Swapping nanobody residues against a DUF4031 protein

The target is a bacterial DUF4031 domain-containing protein.

Target sequence: MAVYVDAAIWKWAGHLWCHLLADNTDELHRFAAELGIKRSSYQGPPKTSAPHYDITGFERDRAVRLGAIECSREQIVAIFRRVRVPNGKSKR

Starting nanobody, numbered sequentially along the chain: EVQLVESGGGLVQPGRSLTLSCAASGFTFSNRGVGWYRQAPGKQRELVAAIKNDYYNYADSVKGRFTISRDNAKNSIYLQMNSLRPEDTALYYCAAASSLHYKIYWGQGTQVTVSS

Modelled complex:
């Protein structure tokens, strides 16, 4: 099971930001907590289809030191697709 | 469909206060980059104040006078503007970022005019 980050290249609020993803959501939350990222920052279903956190470049550097895998744009898109929950709210 | 709707602008005298509000629909502020920008006539749009996660950023010209806040329960953000100056006259925009799409959503803006 692995945790992934892309490049921190988009700017907001005086920081550069990237995405933090994992192979499963429990691992994602555990790794984010180790980084000191609040659970309230989590983005996932139903608000977004792909479980992830947005993290700063500083937090990204720590994530890499803790074992996160650095990914290219193409690799991160493939991971987003792999972990995405299909648009499938329960039907009656 | 994402809509950002600003309110609270107006004409005020120098030294007075205003509170701007922005409510979102089709979009949740709570986990996103959000902020206020402004554009005066003949100038480029500039950052006023922004939040993402627990990080805040203010333009130097408004530090100590303006405060951005977020109410996640109301899906709204606010800009408290104290000690207003004529130089604060601008069209103020609510903004929210989608990092997944590298996209910024903008409201239509609310005019703030500071004049005697």
């Amino acid at each position: 099971m692995a945790v992934y980050v892309d490049a921190a290249i988009w700017k907001w609020a005086g920081h550069l930001w990237c995405h933090l993803l994992a192979d499963n959501t429990d691992e994602l939350h555990r790794f984010a907590a180790e980084l000191g990222i609040k659970r309230s920052s989590y983005q996932g279903p139903p608000k977004t289809s792909a479980p992830h956190y947005d993290i700063t470049g500083f937090e990204r550097d720590r994530a890499v030191r803790l074992g996160a895998i650095e990914c290219s744009r193409e690799q991160i898109v493939a991971i987003f697709r792999r972990v995405r929950v299909p648009n499938g709210k329960s039907k009656r | 469909e994402v809509q950002l709707v600003e309110s609270g602008g107006g004409l005020v005298q120098p030294g007075r206060s205003l509170t701007l509000s922005c409510a979102a629909s089709g979009f949740t502020f709570s986990n996103r980059g959000v902020g206020w920008y402004r554009q005066a006539p003949g100038k480029q749009r500039e950052l006023v104040a922004a939040i993402k996660n627990d990080y805040y950023n203010y333009a130097d010209s408004v530090k100590g006078r303006f405060t951005i806040s977020r109410d996640n329960a109301k899906n709204s953000i606010y800009l408290q503007m104290n000690s207003l100056r004529p130089e604060d006259t601008a069209l103020y925009y609510c903004a929210a970022a989608s990092s997944l799409h590298y996209k910024i959503y903008w409201g239509q803006g609310t005019q703030v005019t500071v004049s005697s």

Every structure and every change in binding described here comes from computation, not from measurement.

The first mutant carries K52R in the nanobody's CDR2, and it underperforms the starting design in silico. The lysine lies against target W12 and W17 and forms a salt bridge with target D54. Arginine keeps the positive charge but, of those partners, retains only W17, so its broader tip may fit this spot poorly. The starting design remains the incumbent, the best so far and the base for the next mutant.

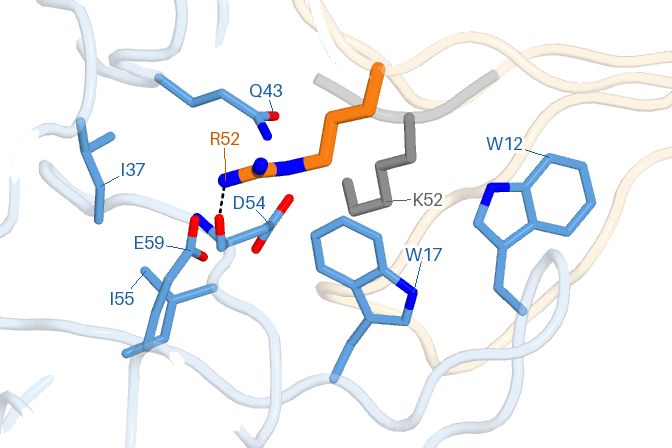
K52R, with the old side chain in gray, the new one in orange, and target residues including W12, W17 and D54 in blue. The close-ups each come from a single predicted structure, whose polar contacts are dashed; the discussion ignores those that don't recur across predictions.

Pairing R32G in CDR1 with Y55R in CDR2 is predicted to be harmful. Glycine gives up a hydrogen bond to target Q43. Arginine at 55 turns a hydrogen bond with target E59 into a salt bridge, but loses the tyrosine's packing against target H15, W17 and T56. Either loss could be responsible, and neither swap is kept.

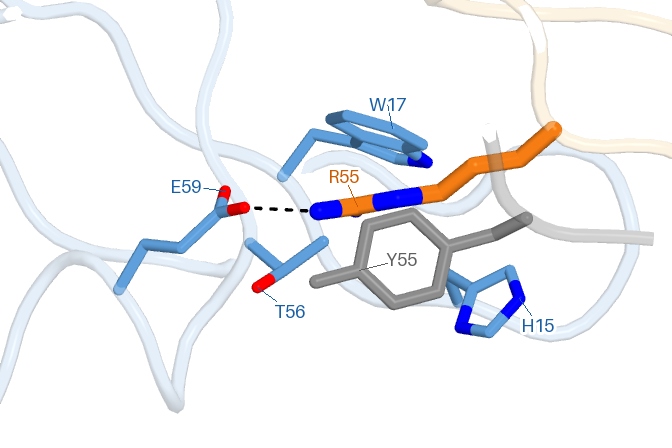
Y55R beside target H15, W17, T56 and E59.

The neighboring CDR2 swaps I51L and K52L are together expected to enhance affinity. Position 51 hydrogen bonds to target W12 through its backbone both before and after. Leucine at 52 gives up the salt bridge to target D54 while staying against target W12 and W17, which suggests that a hydrophobic fit among the tryptophans can matter more than charge. This mutant becomes the incumbent.

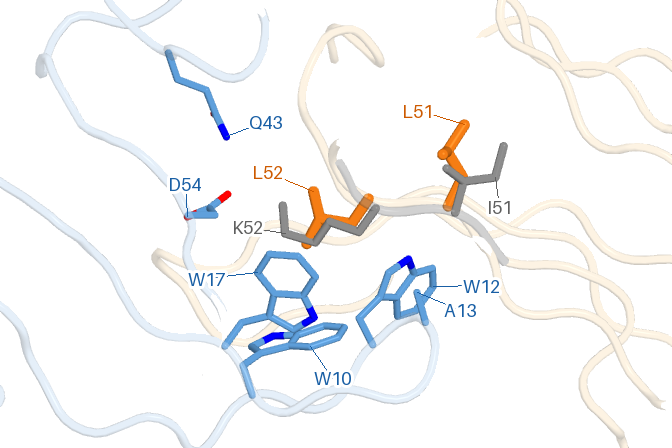
I51L and K52L with target residues including W12, W17 and D54.

V34Y, in CDR1, is predicted to be tolerated, with no gain. Its hydrogen bond to target W12 comes from the backbone, which tyrosine supplies just as valine does. Nearby, binder S30 and N31 lose hydrogen bonds to the target at no apparent net cost. The incumbent keeps its valine.

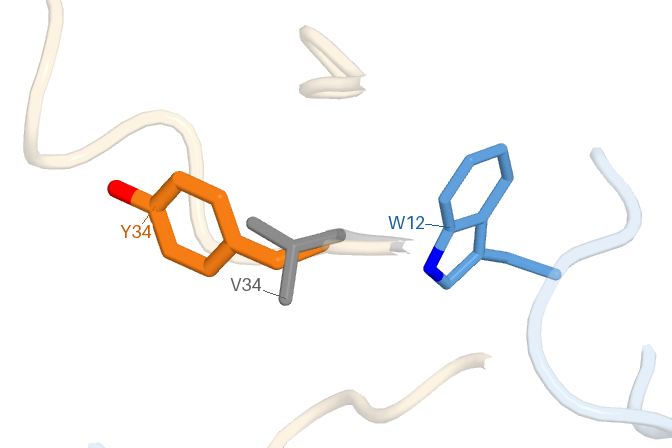
V34Y next to target W12.

In CDR3, I104V is expected to leave affinity about where it is. Isoleucine touches target W10 and W12, while valine, one carbon smaller, reaches only W12. The contact with W10 from this position seems dispensable, but the swap is not carried forward.

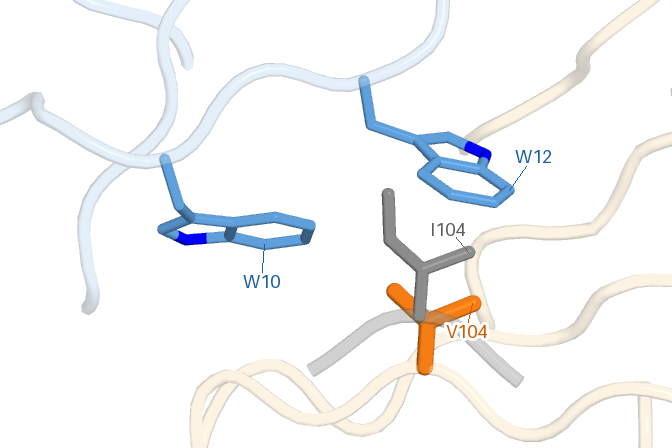
I104V with target W10 and W12.

A mutant combining G33Y in CDR1 with Y55Q in CDR2 underperforms by a wide margin in silico. Glycine 33 only grazes target W12, whereas the new tyrosine presses against target W10, W12, W17 and D54. Meanwhile, glutamine at 55 holds none of the old contacts with target H15, W17, T56 and E59, and the nanobody shifts on the target. Crowding at 33, the missing ring at 55, or both could explain the drop.

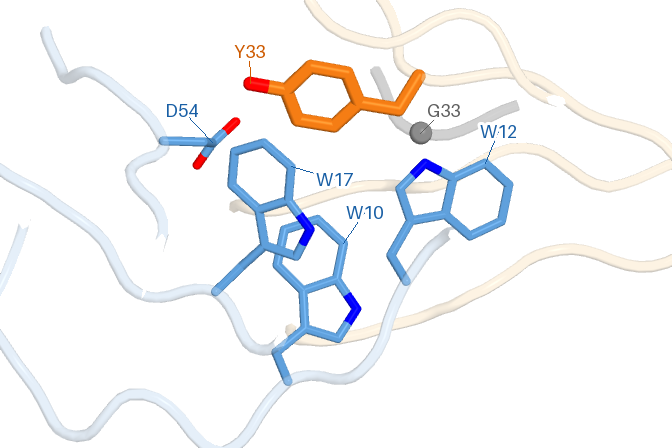
G33Y among target W10, W12, W17 and D54.

On its own, the CDR2 swap A50F is predicted to be severely damaging. The alanine's methyl group sits against target W12 and A13. With phenylalanine, the nanobody cannot be placed reliably on the target, so there are no new contacts to inspect. A plausible reading is that this spot has no room for a ring.

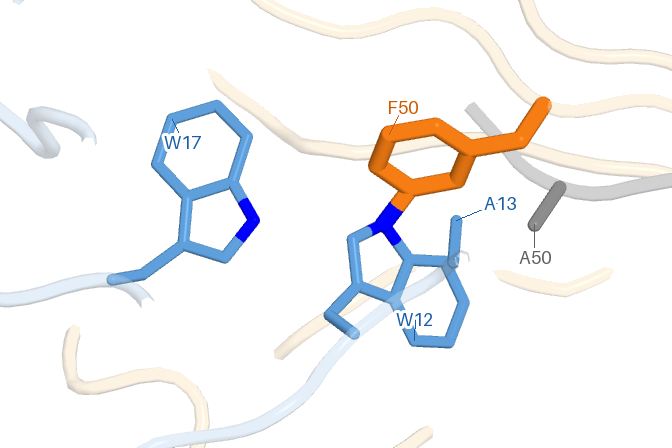
A50F with target W12, A13 and W17.

N31G in CDR1 and Y102L in CDR3 are jointly predicted to be harmless, though no better than the incumbent. Glycine loses the asparagine's hydrogen bonds to the backbone of target S40 and Y42. Its own backbone still bonds to target Q43, and that of binder S30 now does too, perhaps in compensation. Position 102 trades target R73 for target W10. Neither swap is adopted.

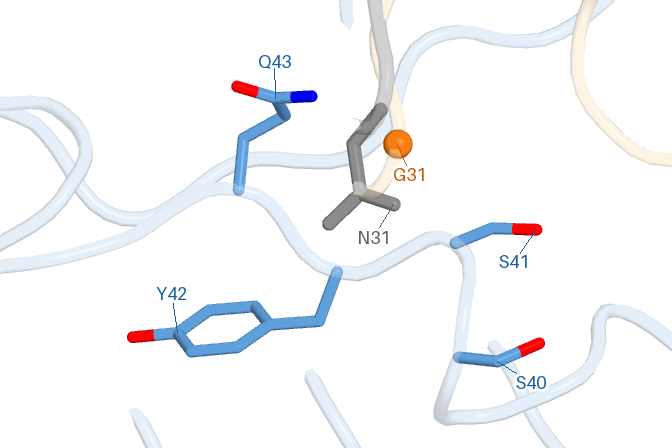
N31G alongside target S40, S41, Y42 and Q43.

With D54G in CDR2 and L100V in CDR3, the nanobody performs about as well as the incumbent in silico. Removing the binder's aspartate ends a salt bridge with target K38. Valine at 100 stays on target F80 but no longer reaches target H19 and H52. These contacts may be worth little, or a new hydrogen bond from binder Y102 to target D6 may offset them. The incumbent stands.

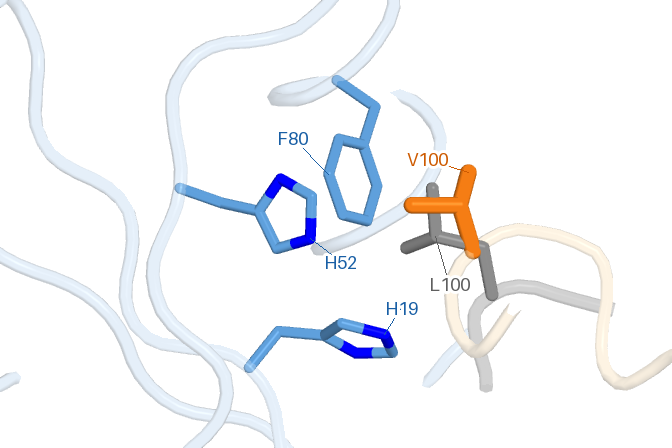
L100V with target H19, H52 and F80.

Making N31L in CDR1 together with N53S in CDR2 is expected to reduce affinity sharply. Leucine at 31 rests against target Q43 and K47, but its side chain cannot hydrogen bond to the target backbone. Serine at 53 bonds to target S41, giving up the asparagine's contact with target W17 and its bond to the backbone of target D54. Since the earlier mutant with glycine at 31 holds up, suspicion falls on N53S or on the leucine's bulk, though neither is tested alone.

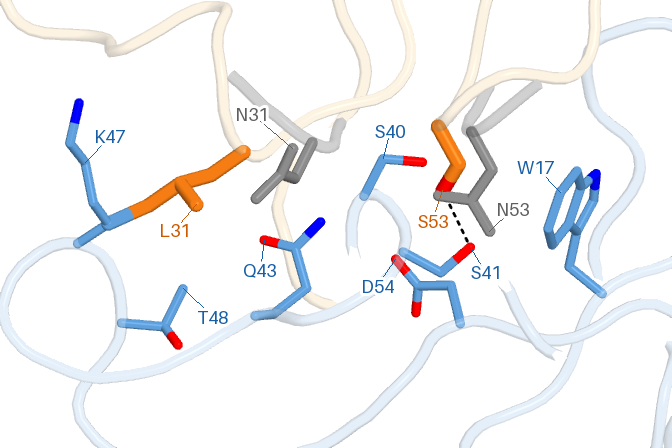
N31L and N53S with target residues including W17, S41, Q43, K47 and D54.

T28W in CDR1 plus N57D in CDR2 is predicted to be advantageous. In the incumbent, threonine 28 has no lasting contact with the target, while tryptophan lies against target K47. Aromatic rings often pair well with lysine's long, positively charged side chain. Aspartate at 57 touches target A13 and G14 just as asparagine does. The visible change is at 28, but the credit cannot be divided, and both swaps enter the incumbent.

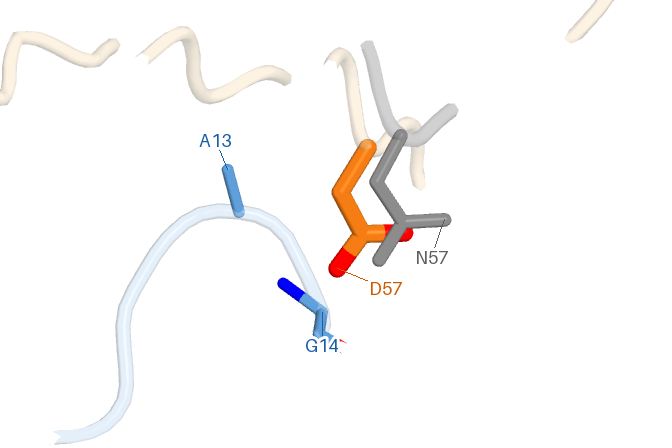
N57D beside target A13 and G14.

The CDR3 mutant S99D outperforms that new incumbent in silico. Serine only brushes target H19, H52 and D54, whereas aspartate hydrogen bonds to target S49 and sits against target F80. Next door, binder L100 gains contact with target V77 and a backbone hydrogen bond to target R73, although binder R32 lets go of target Q43. The aspartate may help seat CDR3 against the target helix that bears R73, V77 and F80. This swap is carried forward.

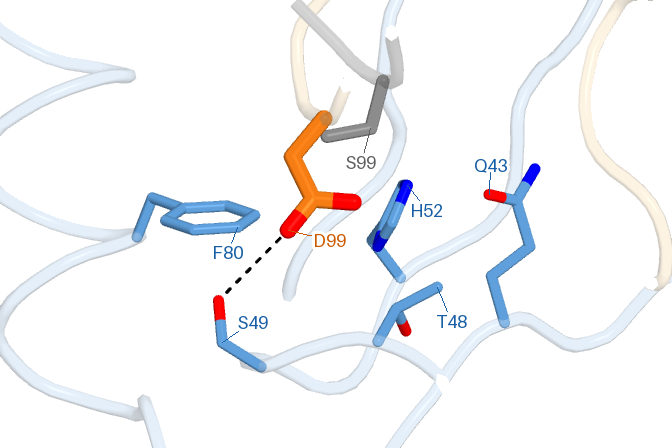
S99D with target Q43, T48, S49, H52 and F80.

Back in CDR2, L51A with Y56N is predicted to be tolerated without improving anything. Alanine preserves the backbone hydrogen bond to target W12, and position 56 only skims target A13 with either residue. Neither side chain appears to do much at the interface, which hints that K52L matters more than I51L in their shared mutant. The incumbent is unchanged.

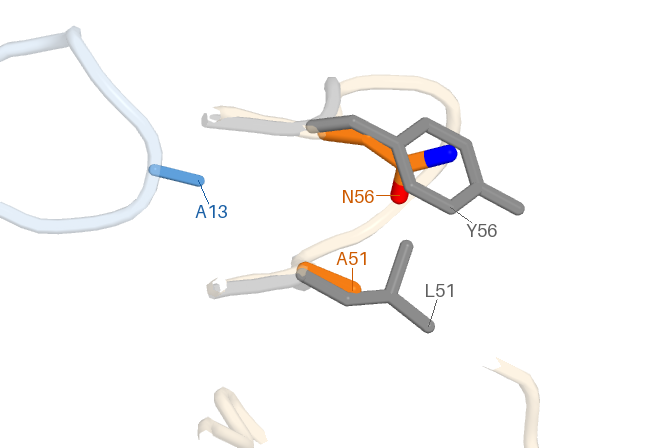
L51A and Y56N near target A13.

The CDR3 pair D99I and H101W is expected to reduce affinity. Isoleucine at 99 leaves target S49 and F80 for target W10 and H19. Those are the residues that binder H101 lies against in the incumbent, with a hydrogen bond to H19, and the tryptophan replacing it finds no stable partner. Trading well-placed polar groups for hydrophobic bulk seems a poor bargain here, whichever swap costs more.

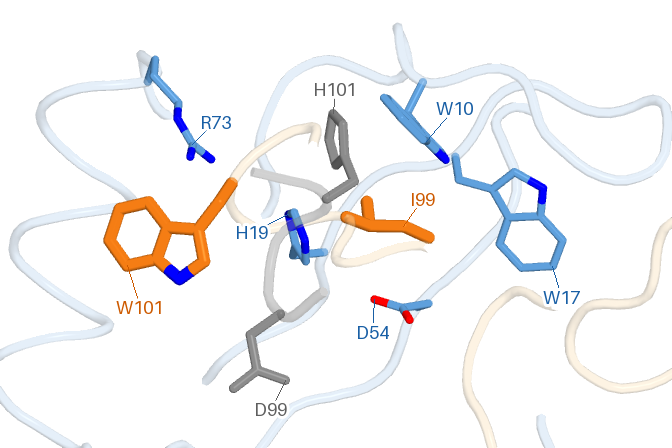
D99I and H101W, with the old binder laid onto the new pose, near target residues including W10 and H19.

Putting methionine in both CDR1 and CDR2, as N31M and Y55M, is predicted to be very harmful. The swaps remove the amide that bonds to the backbone of target S40 and Y42 and the ring that covers target H15, W17 and T56. No trustworthy arrangement of the complex emerges, so new contacts cannot explain the result. It does echo the other mutants that replace Y55.

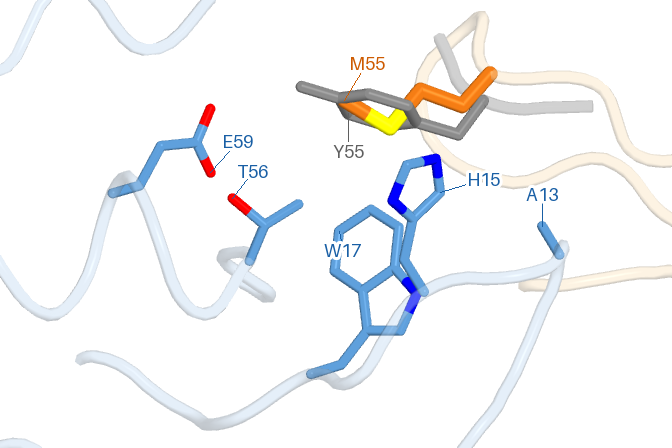
Y55M with target A13, H15, W17, T56 and E59.

R32F and V34I, both in CDR1, together underperform heavily in silico. Phenylalanine loses the arginine's hydrogen bond to the backbone of target K47 and gains nothing lasting, while isoleucine at 34 keeps the backbone bond to target W12. Over in CDR3, binder D99 parts from target S49 and ends up near target D54, where the negative charges would repel. R32F looks the likelier cause, given that position 34 accepts tyrosine, but it is not isolated.

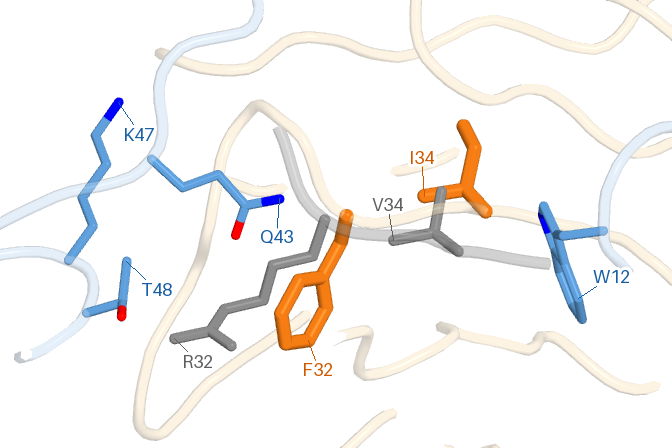
R32F and V34I with target W12, Q43, K47 and T48.

The single CDR2 swap L52V is predicted to be damaging. In the incumbent, leucine reaches target W10, W17 and D54. The shorter valine touches target W12 and W17, and binder A50 and L51 both lose their hold on W12. Being hydrophobic is apparently not enough at 52, where leucine's length and shape seem to count too.

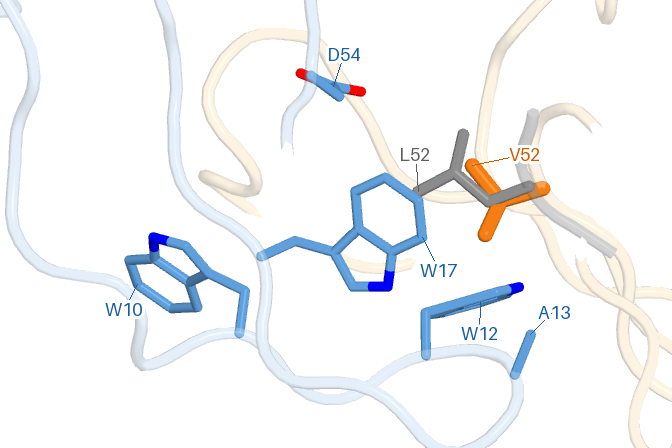
L52V among target W10, W12, A13, W17 and D54.

Combining D57V in CDR2 with L100Y in CDR3 is expected to reduce affinity greatly. Valine keeps target A13 but loses target G14. Tyrosine stays on target F80, leaves target H19, R73 and V77, and hydrogen bonds to target S49, while binder D99 loses both S49 and F80. The larger ring may be displacing its neighbor, although D57V could share the blame.

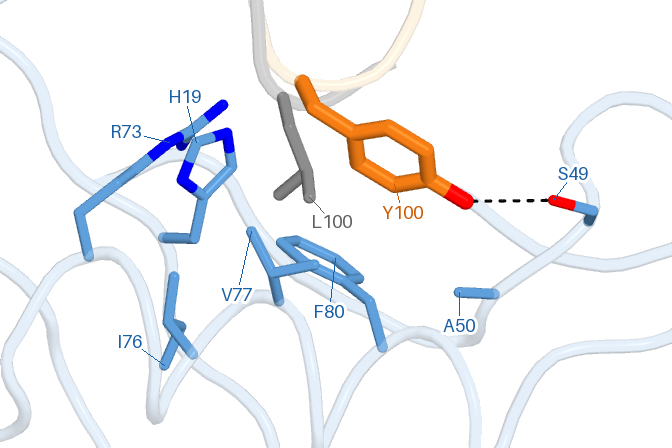
L100Y with target residues including H19, S49, R73, V77 and F80.

The best design overall carries T28W, I51L, K52L, N57D and S99D. It far outperforms the starting nanobody in silico, and its interface is predicted with confidence.

Final sequence: EVQLVESGGGLVQPGRSLTLSCAASGFWFSNRGVGWYRQAPGKQRELVAALLNDYYDYADSVKGRFTISRDNAKNSIYLQMNSLRPEDTALYYCAAASDLHYKIYWGQGTQVTVSS

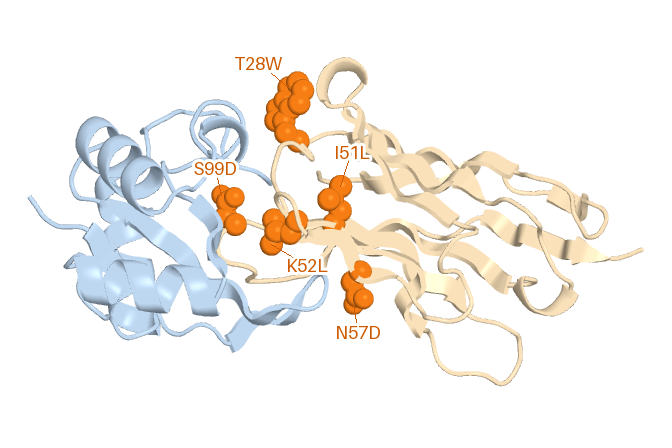
The whole final complex, with the target in pale blue, the binder in pale orange, and side chains that differ from the start as orange spheres.

The predictions favor a binder that fits closely around the target's tryptophans W10, W12 and W17. In CDR2, that means a small residue such as alanine at 50 and leucine at 52, where shape seems more valuable than a salt bridge. They also favor keeping binder N53 and Y55 against target W17. Every mutant that replaces either fares worse, though always with a second swap present.

In CDR3, the clearest preference is for aspartate at 99, reaching target S49 and F80. With less certainty, the predictions favor a medium-sized aliphatic residue at 100 against the target helix, and histidine at 101 beside target H19. In CDR1, the favored design meets target K47 with tryptophan at 28 and arginine at 32. Support for these, as for aspartate at 57 in CDR2, comes only from paired swaps.

Binder positions 34 and 51 bond through their backbones and appear to allow varied side chains, and the salt bridge to target K38 looks optional. What the predictions discourage is phenylalanine at 50 and arginine or valine at 52, and, more tentatively, large aromatic residues at 32, 33, 100 and 101.